Engineer: The target is a SWIM-type domain-containing protein from Bacillota: MNFGNWNENVHTDYEQIKRIAFSQRIKSENVTVNAENETAVIVGSDGIYDVTLNSCTCFDFGARNLPCKHMYRLAAELGFLDDLPKTNRKAAKAFKDNIQTDINHYKELYLSGAISIEKFNKIVNALLSK

The starting antibody Fv, numbered sequentially along each chain, is: VH: QVQLQESGPGLVKPSETLSLTCTVSGFLLYDDLFHWVRQAPGKGLEWLGVINFEGNVKYNTPFTSRLTISVDTSKNQFSLKLSSVTAADTAVYYCARSNSMHLKHWGQGTLVTVSS VL: EIVLTQSPDFQSVTPKEKVTITCRASQSIKHHFHWYQQKPDQSPKLLIKHANQLLSGIPSRFSGSGSGTDFTLTINSLEAEDAATYYCQQTYNSLITFGQGTKLEIK

Structure prediction before any mutation:
Amino acid sequence: MNFGNWNENVHTDYEQIKRIAFSQRIKSENVTVNAENETAVIVGSDGIYDVTLNSCTCFDFGARNLPCKHMYRLAAELGFLDDLPKTNRKAAKAFKDNIQTDINHYKELYLSGAISIEKFNKIVNALLSK
Amino acid sequence: QVQLQESGPGLVKPSETLSLTCTVSGFLLYDDLFHWVRQAPGKGLEWLGVINFEGNVKYNTPFTSRLTISVDTSKNQFSLKLSSVTAADTAVYYCARSNSMHLKHWGQGTLVTVSS
Amino acid sequence: EIVLTQSPDFQSVTPKEKVTITCRASQSIKHHFHWYQQKPDQSPKLLIKHANQLLSGIPSRFSGSGSGTDFTLTINSLEAEDAATYYCQQTYNSLITFGQGTKLEIK
């Protein structure tokens, strides 16, 4: 068992590994946890999200009905991600490190004028779709 | 800084498909959300739906059978198709961009008239 | 479906007066609530996000309050440029609905 009512196989899918990785980028100053209720309020760049282990008010959860990065961050704050297999945690870490490095590289190329905004967006979409 | 421009035919015949494109200028972010909202003449705002960078969609309930929103990140564009239109679909159509569900950046809107 | 009901539908007001517009949700939406202003022949403009957070560049005479089901937009001292239609919006559970609008006119 992992957290909430999710089937444990949910967390092994590529799209879920990506969201586990993104959860680690949420700054601690933007997370307010209520450990007794197992809930959080997470502040994004423009939104405020009410988070439980089974739901989130964000678009990603509403559209997919699968754990979003905010739900994984709450699970991490409550210690539940330590129960995931080590391979899932290693895959999420490797994904985060590789993807961010690549995105930063292409962002710098765009800002310097070496690639167009259209080419940058195509590259980022390809990186995030894998 | 970020600009949005709606484009498409201003006149559509009943029973046909309304098709619009929104072109987004500037740098796209992974967590951007792209919305369509319409406003019939003299009426209020009506949210149609939203799409993200990955192509995940959410549609307003009355439109789920007629509405398709799509994104083409290689062209910085997202599109709306509304099938089987009637005069009730005459409206100004707005595209909007935000990284949340509240709508921060709006296009100027384009009037689409459904008439024989 | 979450329905937002604004009150009043229309109000004719004198400059310098305090104006209050209300919006009631059919169920609790906590703070997932926002206000927009739309002037004639213009796109809507976000004024207030999350019930009470004023957007940058919006005059401080605008304020918002409320939580749960009952929300209020206040213009503390109305100016002529504030003549517009005001819409409330909810974003609870990744769905969006707008209120029917409140039109303010200057006497």
């Amino acid at each position: 068992m992992n957290f909430g009512n999710w089937n444990e196989n949910v967390h092994t899918d590529y799209e879920q590994i990506k969201r586990i990785a993104f959860s680690q980028r949420i700054k601690s100053e933007n997370v307010t946890v209520n450990a007794e209720n197992e809930t959080a309020v997470i502040v994004g760049s423009d939104g405020i999200y009410d988070v439980t282990l089974n739901s989130c008010t964000c678009f990603d959860f509403g559209a997919r009905n699968l754990p979003c990065k905010h739900m994984y961050r709450l699970a991490a704050e409550l210690g539940f991600l330590d129960d995931l297999p080590k391979t899932n945690r290693k895959a999420a870490k490797a994904f985060k490190d590789n993807i961010q490095t690549d995105i930063n590289h292409y962002k710098e190329l765009y800002l310097s004028g070496a690639i167009s905004i259209e080419k940058f967006n195509k590259i980022v979409n390809a990186l995030l779709s894998k | 800084q970020v600009q949005l421009q709606e484009s498409g035919p201003g006149l559509v015949k009943p029973s046909e498909t309304l098709s619009l494109t929104c072109t987004v200028s500037g740098f796209l972010l992974y967590d951007d959300l792209f919305h369509w909202v319409r406003q019939a003449p003299g009426k209020g705002l009506e949210w149609l739906g939203v799409i993200n960078f990955e192509g995940n969609v959410k549609y307003n309930t009355p439109f789920t059978s007629r509405l398709t929103i799509s994104v083409d990140t290689s062209k910085n564009q997202f599109s709306l198709k509304l099938s089987s239109v009637t005069a009730a679909d005459t409206a100004v159509y707005y595209c909007a961009r935000s990284n949340s569900m509240h709508l921060k950046h709006w296009g100027q809107g384009t009037l689409v008239t459904v008439s024989s | 479906e979450i329905v937002l009901t604004q009150s009043p539908d229309f109000q004719s007001v004198t400059p310098k007066e305090k104006v209050t517009i209300t919006c009631r949700a059919s169920q609790s939406i906590k703070h997932h609530f926002h206000w927009y202003q739309q002037k004639p022949d213009q796109s809507p403009k976000l004024l207030i996000k999350h019930a009470n957070q004023l957007l940058s560049g919006i005059p401080s005479r605008f304020s918002g309050s409320g939580s749960g089901t009952d929300f209020t937009l206040t213009i503390n001292s109305l100016e002529a440029e504030d003549a517009a239609t005001y819409y409330c919006q909810q974003t609870y559970n990744s769905l969006i609905t707008f209120g029917q609008g409140t039109k303010l006119e200057i006497k």

Analyst: All structures and outcomes here are computed predictions of the interface, not measurements.

Engineer: Does the first step, heavy-chain S100G + light-chain Y92H, leave predicted affinity intact?

Analyst: No, it drops, so the starting design stays. Heavy-chain Ser100 rests against target Asp46, which glycine only grazes. Light-chain Tyr92 lies against target Thr57, while histidine finds no lasting partner. Either loss of packing could be responsible.

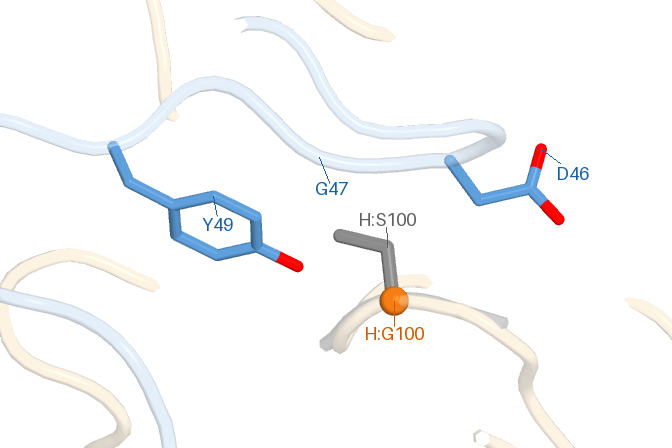
Heavy-chain S100G is shown near target Asp46, Gly47 and Tyr49, with the old side chain gray, the new one orange and target residues blue. These views use one predicted model apiece and draw its polar contacts as dashes; the discussion ignores those that don't recur across predictions.

Engineer: Is the target predicted to be bound less tightly after heavy-chain N56I + N99Q?

Analyst: No, more tightly, and both mutations are carried forward. Heavy-chain Ile56 meets target Phe59 and Arg64 as asparagine did, but a nonpolar side chain may suit the aromatic ring better. Heavy-chain Gln99 stays against target Asp46 while losing the hydrogen bond to Ser45. Neither mutation can be credited alone.

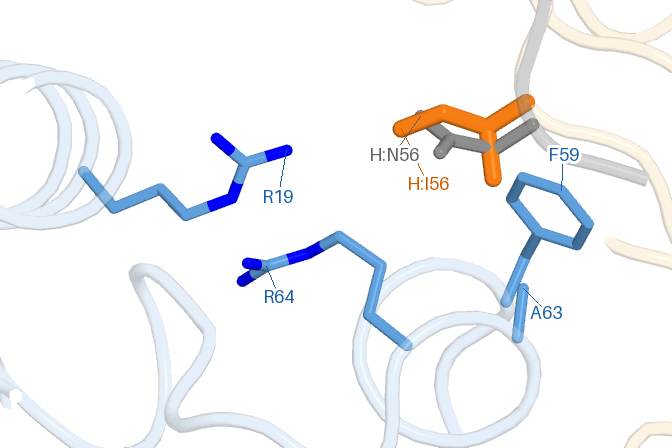
Heavy-chain N56I is shown with target Arg19, Phe59, Ala63 and Arg64.

Engineer: If light-chain K30R + S94F were built, would it beat the best design so far?

Analyst: Probably not; it is predicted to fall short. Light-chain Arg30 forms a salt bridge with target Asp50, which lysine hardly reached, and light-chain Phe94 touches target Gly62 as serine did. However, target Asp46 loses its packing with heavy-chain Gln99 and its salt bridge with heavy-chain Lys104, which may outweigh the gain.

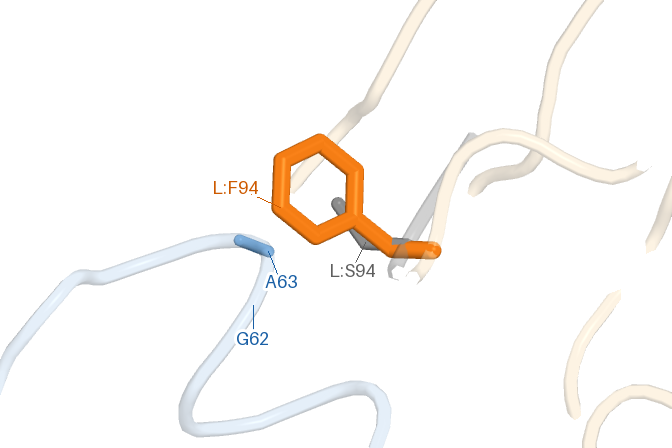
Light-chain S94F is shown beside target Gly62 and Ala63.

Engineer: What happens with heavy-chain F27H + V50L + light-chain S94N?

Analyst: Predicted binding deteriorates sharply. Light-chain Asn94 adds hydrogen bonds to the target backbone at Thr57 and Cys58, heavy-chain position 27 still has no stable contact, and heavy-chain Leu50 keeps valine's contact with target Phe59. The larger leucine might crowd that site, but the contacts don't explain the drop.

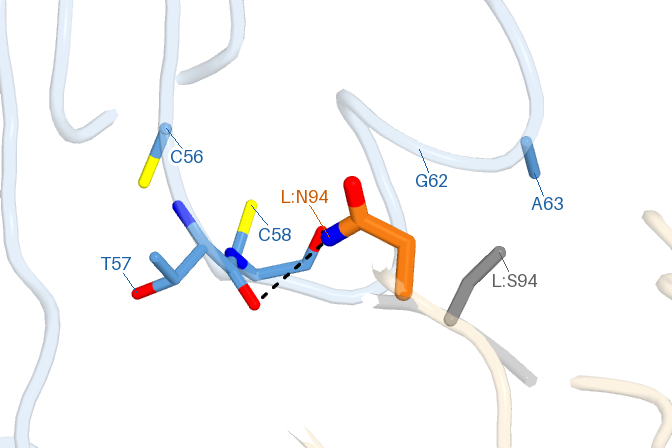
Light-chain S94N is shown with target Thr57, Cys58 and Gly62.

Engineer: How would heavy-chain L29D + light-chain S94F fare against the best design so far?

Analyst: Likely worse. Heavy-chain Asp29, like leucine, finds no steady partner, and light-chain Phe94 again rests only on target Gly62. Meanwhile target Asp46 loses a hydrogen bond from heavy-chain His102 and a salt bridge from light-chain Lys49, a plausible cost.

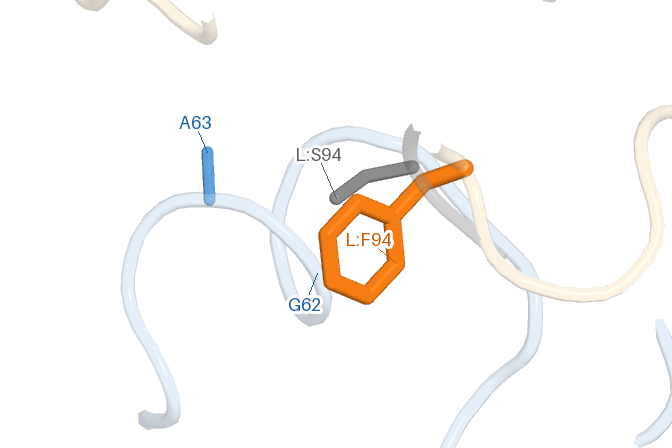
Light-chain S94F is shown next to target Gly62 and Ala63.

Engineer: What does heavy-chain L29D + light-chain S94F + L95P do to predicted affinity?

Analyst: It raises it, and all three mutations are kept. Heavy-chain Asp29 now forms a salt bridge with target Lys119, and light-chain Phe94 reaches target Phe59 as well as Gly62. Only light-chain L95P separates this from the previous step, so it makes the difference in this combination, though neither leucine nor proline holds on to the target. Proline restricts the backbone and may shape the loop so that the two aromatic rings meet.

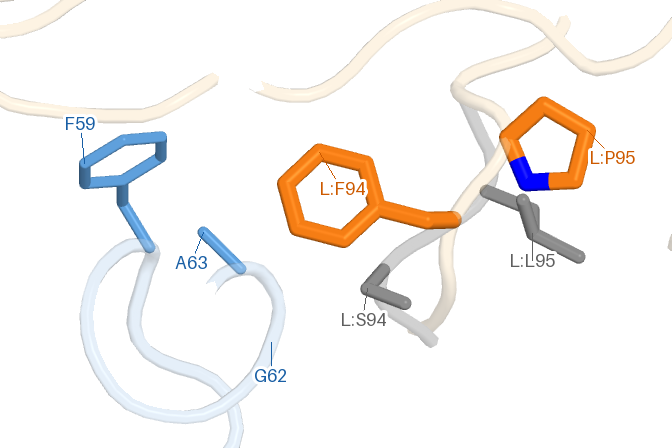
Light-chain S94F + L95P is shown with target Phe59, Gly62 and Ala63.

Engineer: Does predicted affinity survive heavy-chain S98Y + H102N + light-chain K30R?

Analyst: No, it falls steeply. Heavy-chain Tyr98 packs and hydrogen-bonds with target Asp46, where serine had no stable contact, and light-chain Arg30 pairs with target Asp50. But heavy-chain His102 was bonded to both the backbone and side chain of that Asp46, and the shorter asparagine only brushes it. That may be a poor exchange.

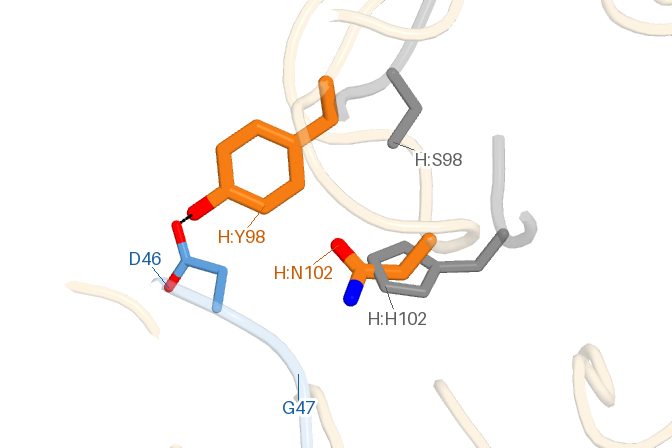
Heavy-chain S98Y + H102N is shown near target Asp46 and Gly47.

Engineer: Is modelled binding looser with just heavy-chain S98Y + light-chain K30R?

Analyst: Yes, much looser, so the previous drop doesn't require replacing the histidine. The tyrosine and arginine make the same new contacts, yet heavy-chain His102 loses its packing and side-chain hydrogen bond with target Asp46, and light-chain Lys49 loses its salt bridge there. Tyrosine may be competing with the aspartate's existing partners.

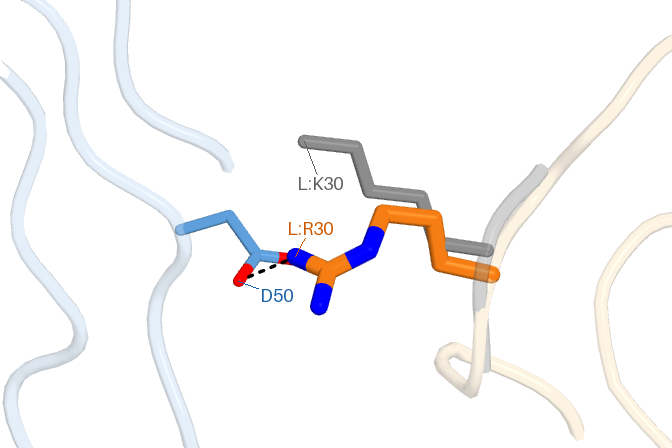
Light-chain K30R is shown with target Asp50.

Engineer: Would a variant with heavy-chain I56D + light-chain H32Q + F94G outdo the best design so far?

Analyst: Probably not; it is predicted to fall far short. Heavy-chain Asp56 keeps target Phe59 but loses isoleucine's contact with Arg64, and light-chain Gly94 gives up target Phe59 and Gly62. Light-chain Gln32 adds hydrogen bonds to target Thr57 and the Ile48 backbone, which apparently cannot make up for less nonpolar cover around Phe59.

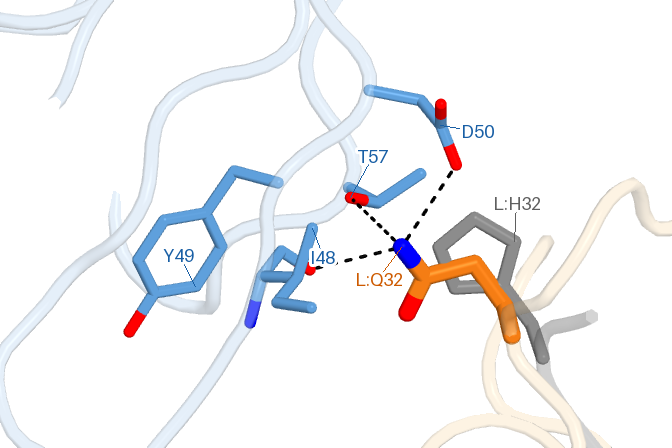
Light-chain H32Q is shown among target Ile48, Tyr49, Asp50 and Thr57.

Engineer: What happens when the binder carries heavy-chain Y30E + V50E + S100F?

Analyst: Binding is expected to weaken greatly. Heavy-chain Tyr30 lies against target Phe22, Tyr106, Lys119 and Ile123, and glutamate trades all that for a salt bridge to target Arg25. Heavy-chain Glu50 puts a charge against target Phe59, probably a costly place to bury one. Heavy-chain Phe100 extends serine's contact with target Asp46 to Gly47 and Tyr49, without rescuing the combination.

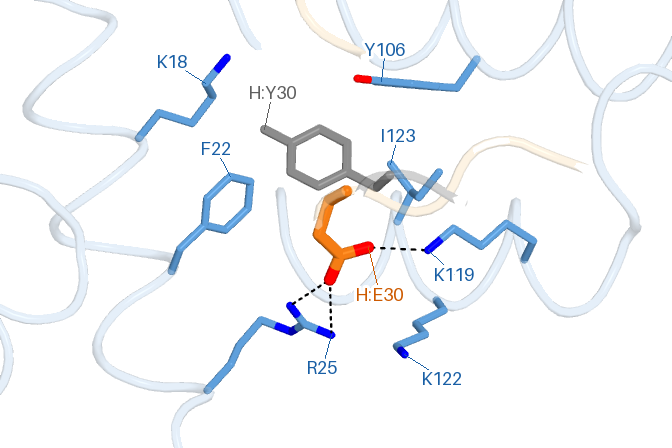
Heavy-chain Y30E is shown with target Phe22, Arg25, Tyr106, Lys119 and Ile123.

Engineer: Were the binder to carry heavy-chain D31E + S98Y, how would it compare?

Analyst: Likely worse than the best design so far. Heavy-chain Glu31 preserves aspartate's salt bridge with target Lys69. The pose shifts, and as heavy-chain Tyr98 engages target Asp46, heavy-chain His102 again loses packing and a hydrogen bond there, consistent with competition.

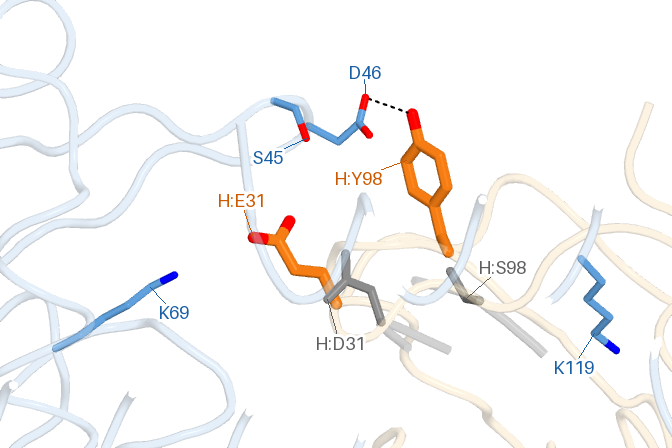
Heavy-chain D31E + S98Y is shown with target Ser45, Asp46, Lys69 and Lys119.

Engineer: What does heavy-chain F27Y + N52L do to computed affinity?

Analyst: It reduces it sharply. Heavy-chain Tyr27 leaves phenylalanine's contact with target Gly113 to pack and hydrogen-bond at target Lys122 and Ile123. Heavy-chain Leu52 touches target Phe59 as asparagine did. These contacts don't account for the loss.

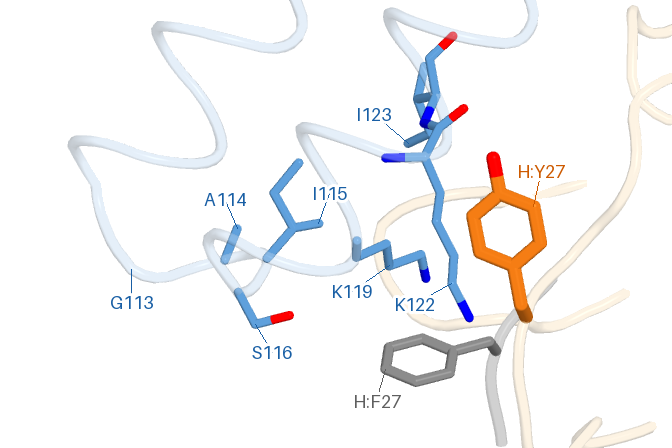
Heavy-chain F27Y is shown near target Gly113, Lys122 and Ile123.

Engineer: Does heavy-chain D31E + light-chain F33L leave predicted affinity intact?

Analyst: Yes, it stays about level, and neither mutation is kept. Either acid at heavy-chain position 31 pairs with target Lys69, and neither residue at light-chain position 33 makes lasting target contact. Heavy-chain Lys104 regains its salt bridge with target Asp46, with no evident benefit. The result suggests tyrosine is the liability in heavy-chain D31E + S98Y, though it doesn't prove it.

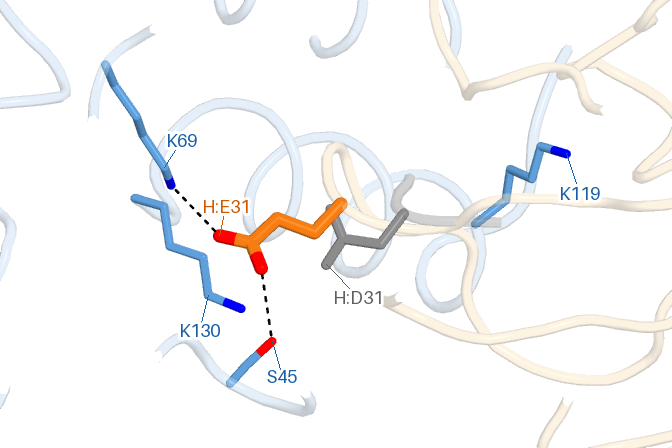
Heavy-chain D31E is shown with target Ser45, Lys69, Lys119 and Lys130.

Engineer: If heavy-chain F27S + S98Y were built, would it beat the best design so far?

Analyst: Most likely, yes, and both mutations are carried forward. Heavy-chain Ser27 only skims target Gly113, where phenylalanine packed, while heavy-chain Tyr30 gains target Leu109 and Ile115. Heavy-chain Tyr98 again engages target Asp46 as heavy-chain His102 loses contacts, but now heavy-chain Ser100 bonds to that aspartate's backbone. Since the tyrosine loses in other combinations, the small serine at position 27 may let the loops settle around it.

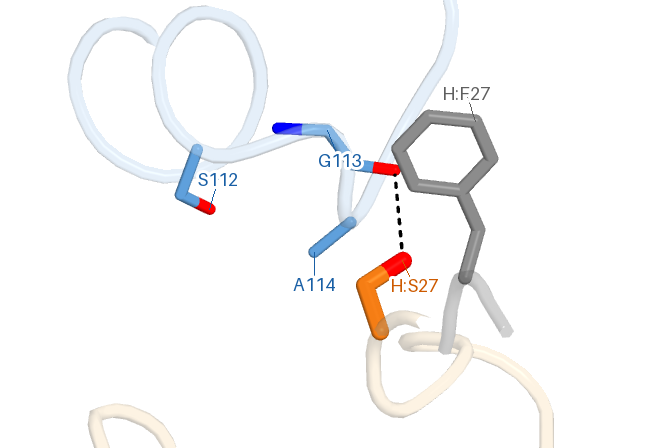
Heavy-chain F27S is shown near target Ser112, Gly113 and Ala114, with the old binder laid onto the new pose.

Engineer: What happens with heavy-chain N52L + light-chain Y92S?

Analyst: Predicted binding deteriorates greatly. Heavy-chain Asn52 sits against target Phe59 and light-chain Tyr92 against target Thr57, but the variant cannot be placed reliably, so its contacts are unknown. Heavy-chain N52L has now featured in two large losses, though never alone.

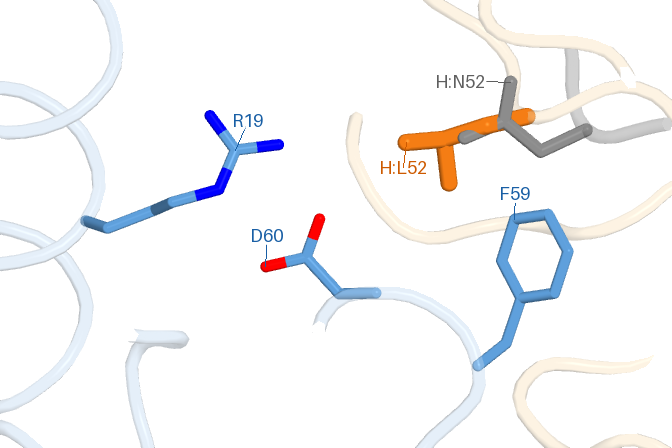
Heavy-chain N52L is shown with target Arg19, Phe59 and Asp60.

Engineer: How would heavy-chain E54Q + M101L fare against the best design so far?

Analyst: Likely far worse. Heavy-chain Gln54 loses glutamate's faint contacts with target Lys18, His105 and Tyr106, while heavy-chain Leu101, like methionine, touches target Phe59. The pose shifts, separating heavy-chain Tyr30 from target Leu109 and Ile115, and heavy-chain Asp31 from target Lys119. Either the lost charge or leucine's branching could be behind it.

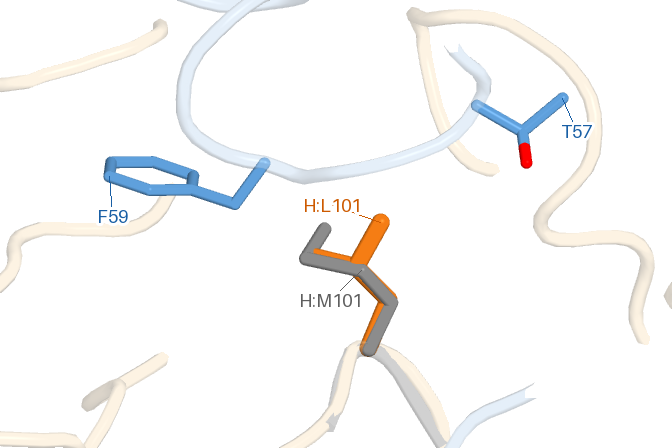
Heavy-chain M101L is shown with target Thr57 and Phe59, with the old binder laid onto the new pose.

Engineer: Which design is best overall?

Analyst: The one with heavy-chain F27S + L29D + N56I + S98Y + N99Q and light-chain S94F + L95P. It is predicted to bind far better than the start, with a confidently modelled interface: VH: QVQLQESGPGLVKPSETLSLTCTVSGSLDYDDLFHWVRQAPGKGLEWLGVINFEGIVKYNTPFTSRLTISVDTSKNQFSLKLSSVTAADTAVYYCARYQSMHLKHWGQGTLVTVSS VL: EIVLTQSPDFQSVTPKEKVTITCRASQSIKHHFHWYQQKPDQSPKLLIKHANQLLSGIPSRFSGSGSGTDFTLTINSLEAEDAATYYCQQTYNFPITFGQGTKLEIK

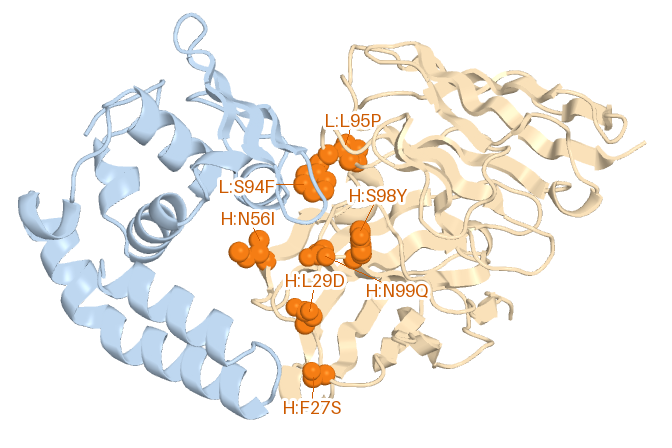
The final complex is shown with the target pale blue, the binder pale orange and side chains that differ from the start as orange spheres.

Engineer: What does this target want from a binder?

Analyst: The predictions favor mostly nonpolar cover around target Phe59: heavy-chain Leu33, Val50, Asn52, Ile56 and Met101, plus light-chain Phe94 accompanied by Pro95. They favor an aromatic heavy-chain Tyr30 against target Tyr106, Leu109 and Ile115, and an acid at heavy-chain position 31 for target Lys119.

The target's acids suit hydrogen-bond donors and positive charges: heavy-chain Tyr98 and Ser100 and light-chain Lys49 for Asp46, and light-chain Lys30 and His32 for Asp50. Heavy-chain Tyr98 comes out ahead only alongside Ser27.

The predictions disfavor combinations that put acids beside target Phe59, remove heavy-chain Tyr30 or light-chain Tyr92, introduce light-chain Arg30, or place leucine at heavy-chain position 50, 52 or 101. Those mutations always come with others, so individual blame remains uncertain.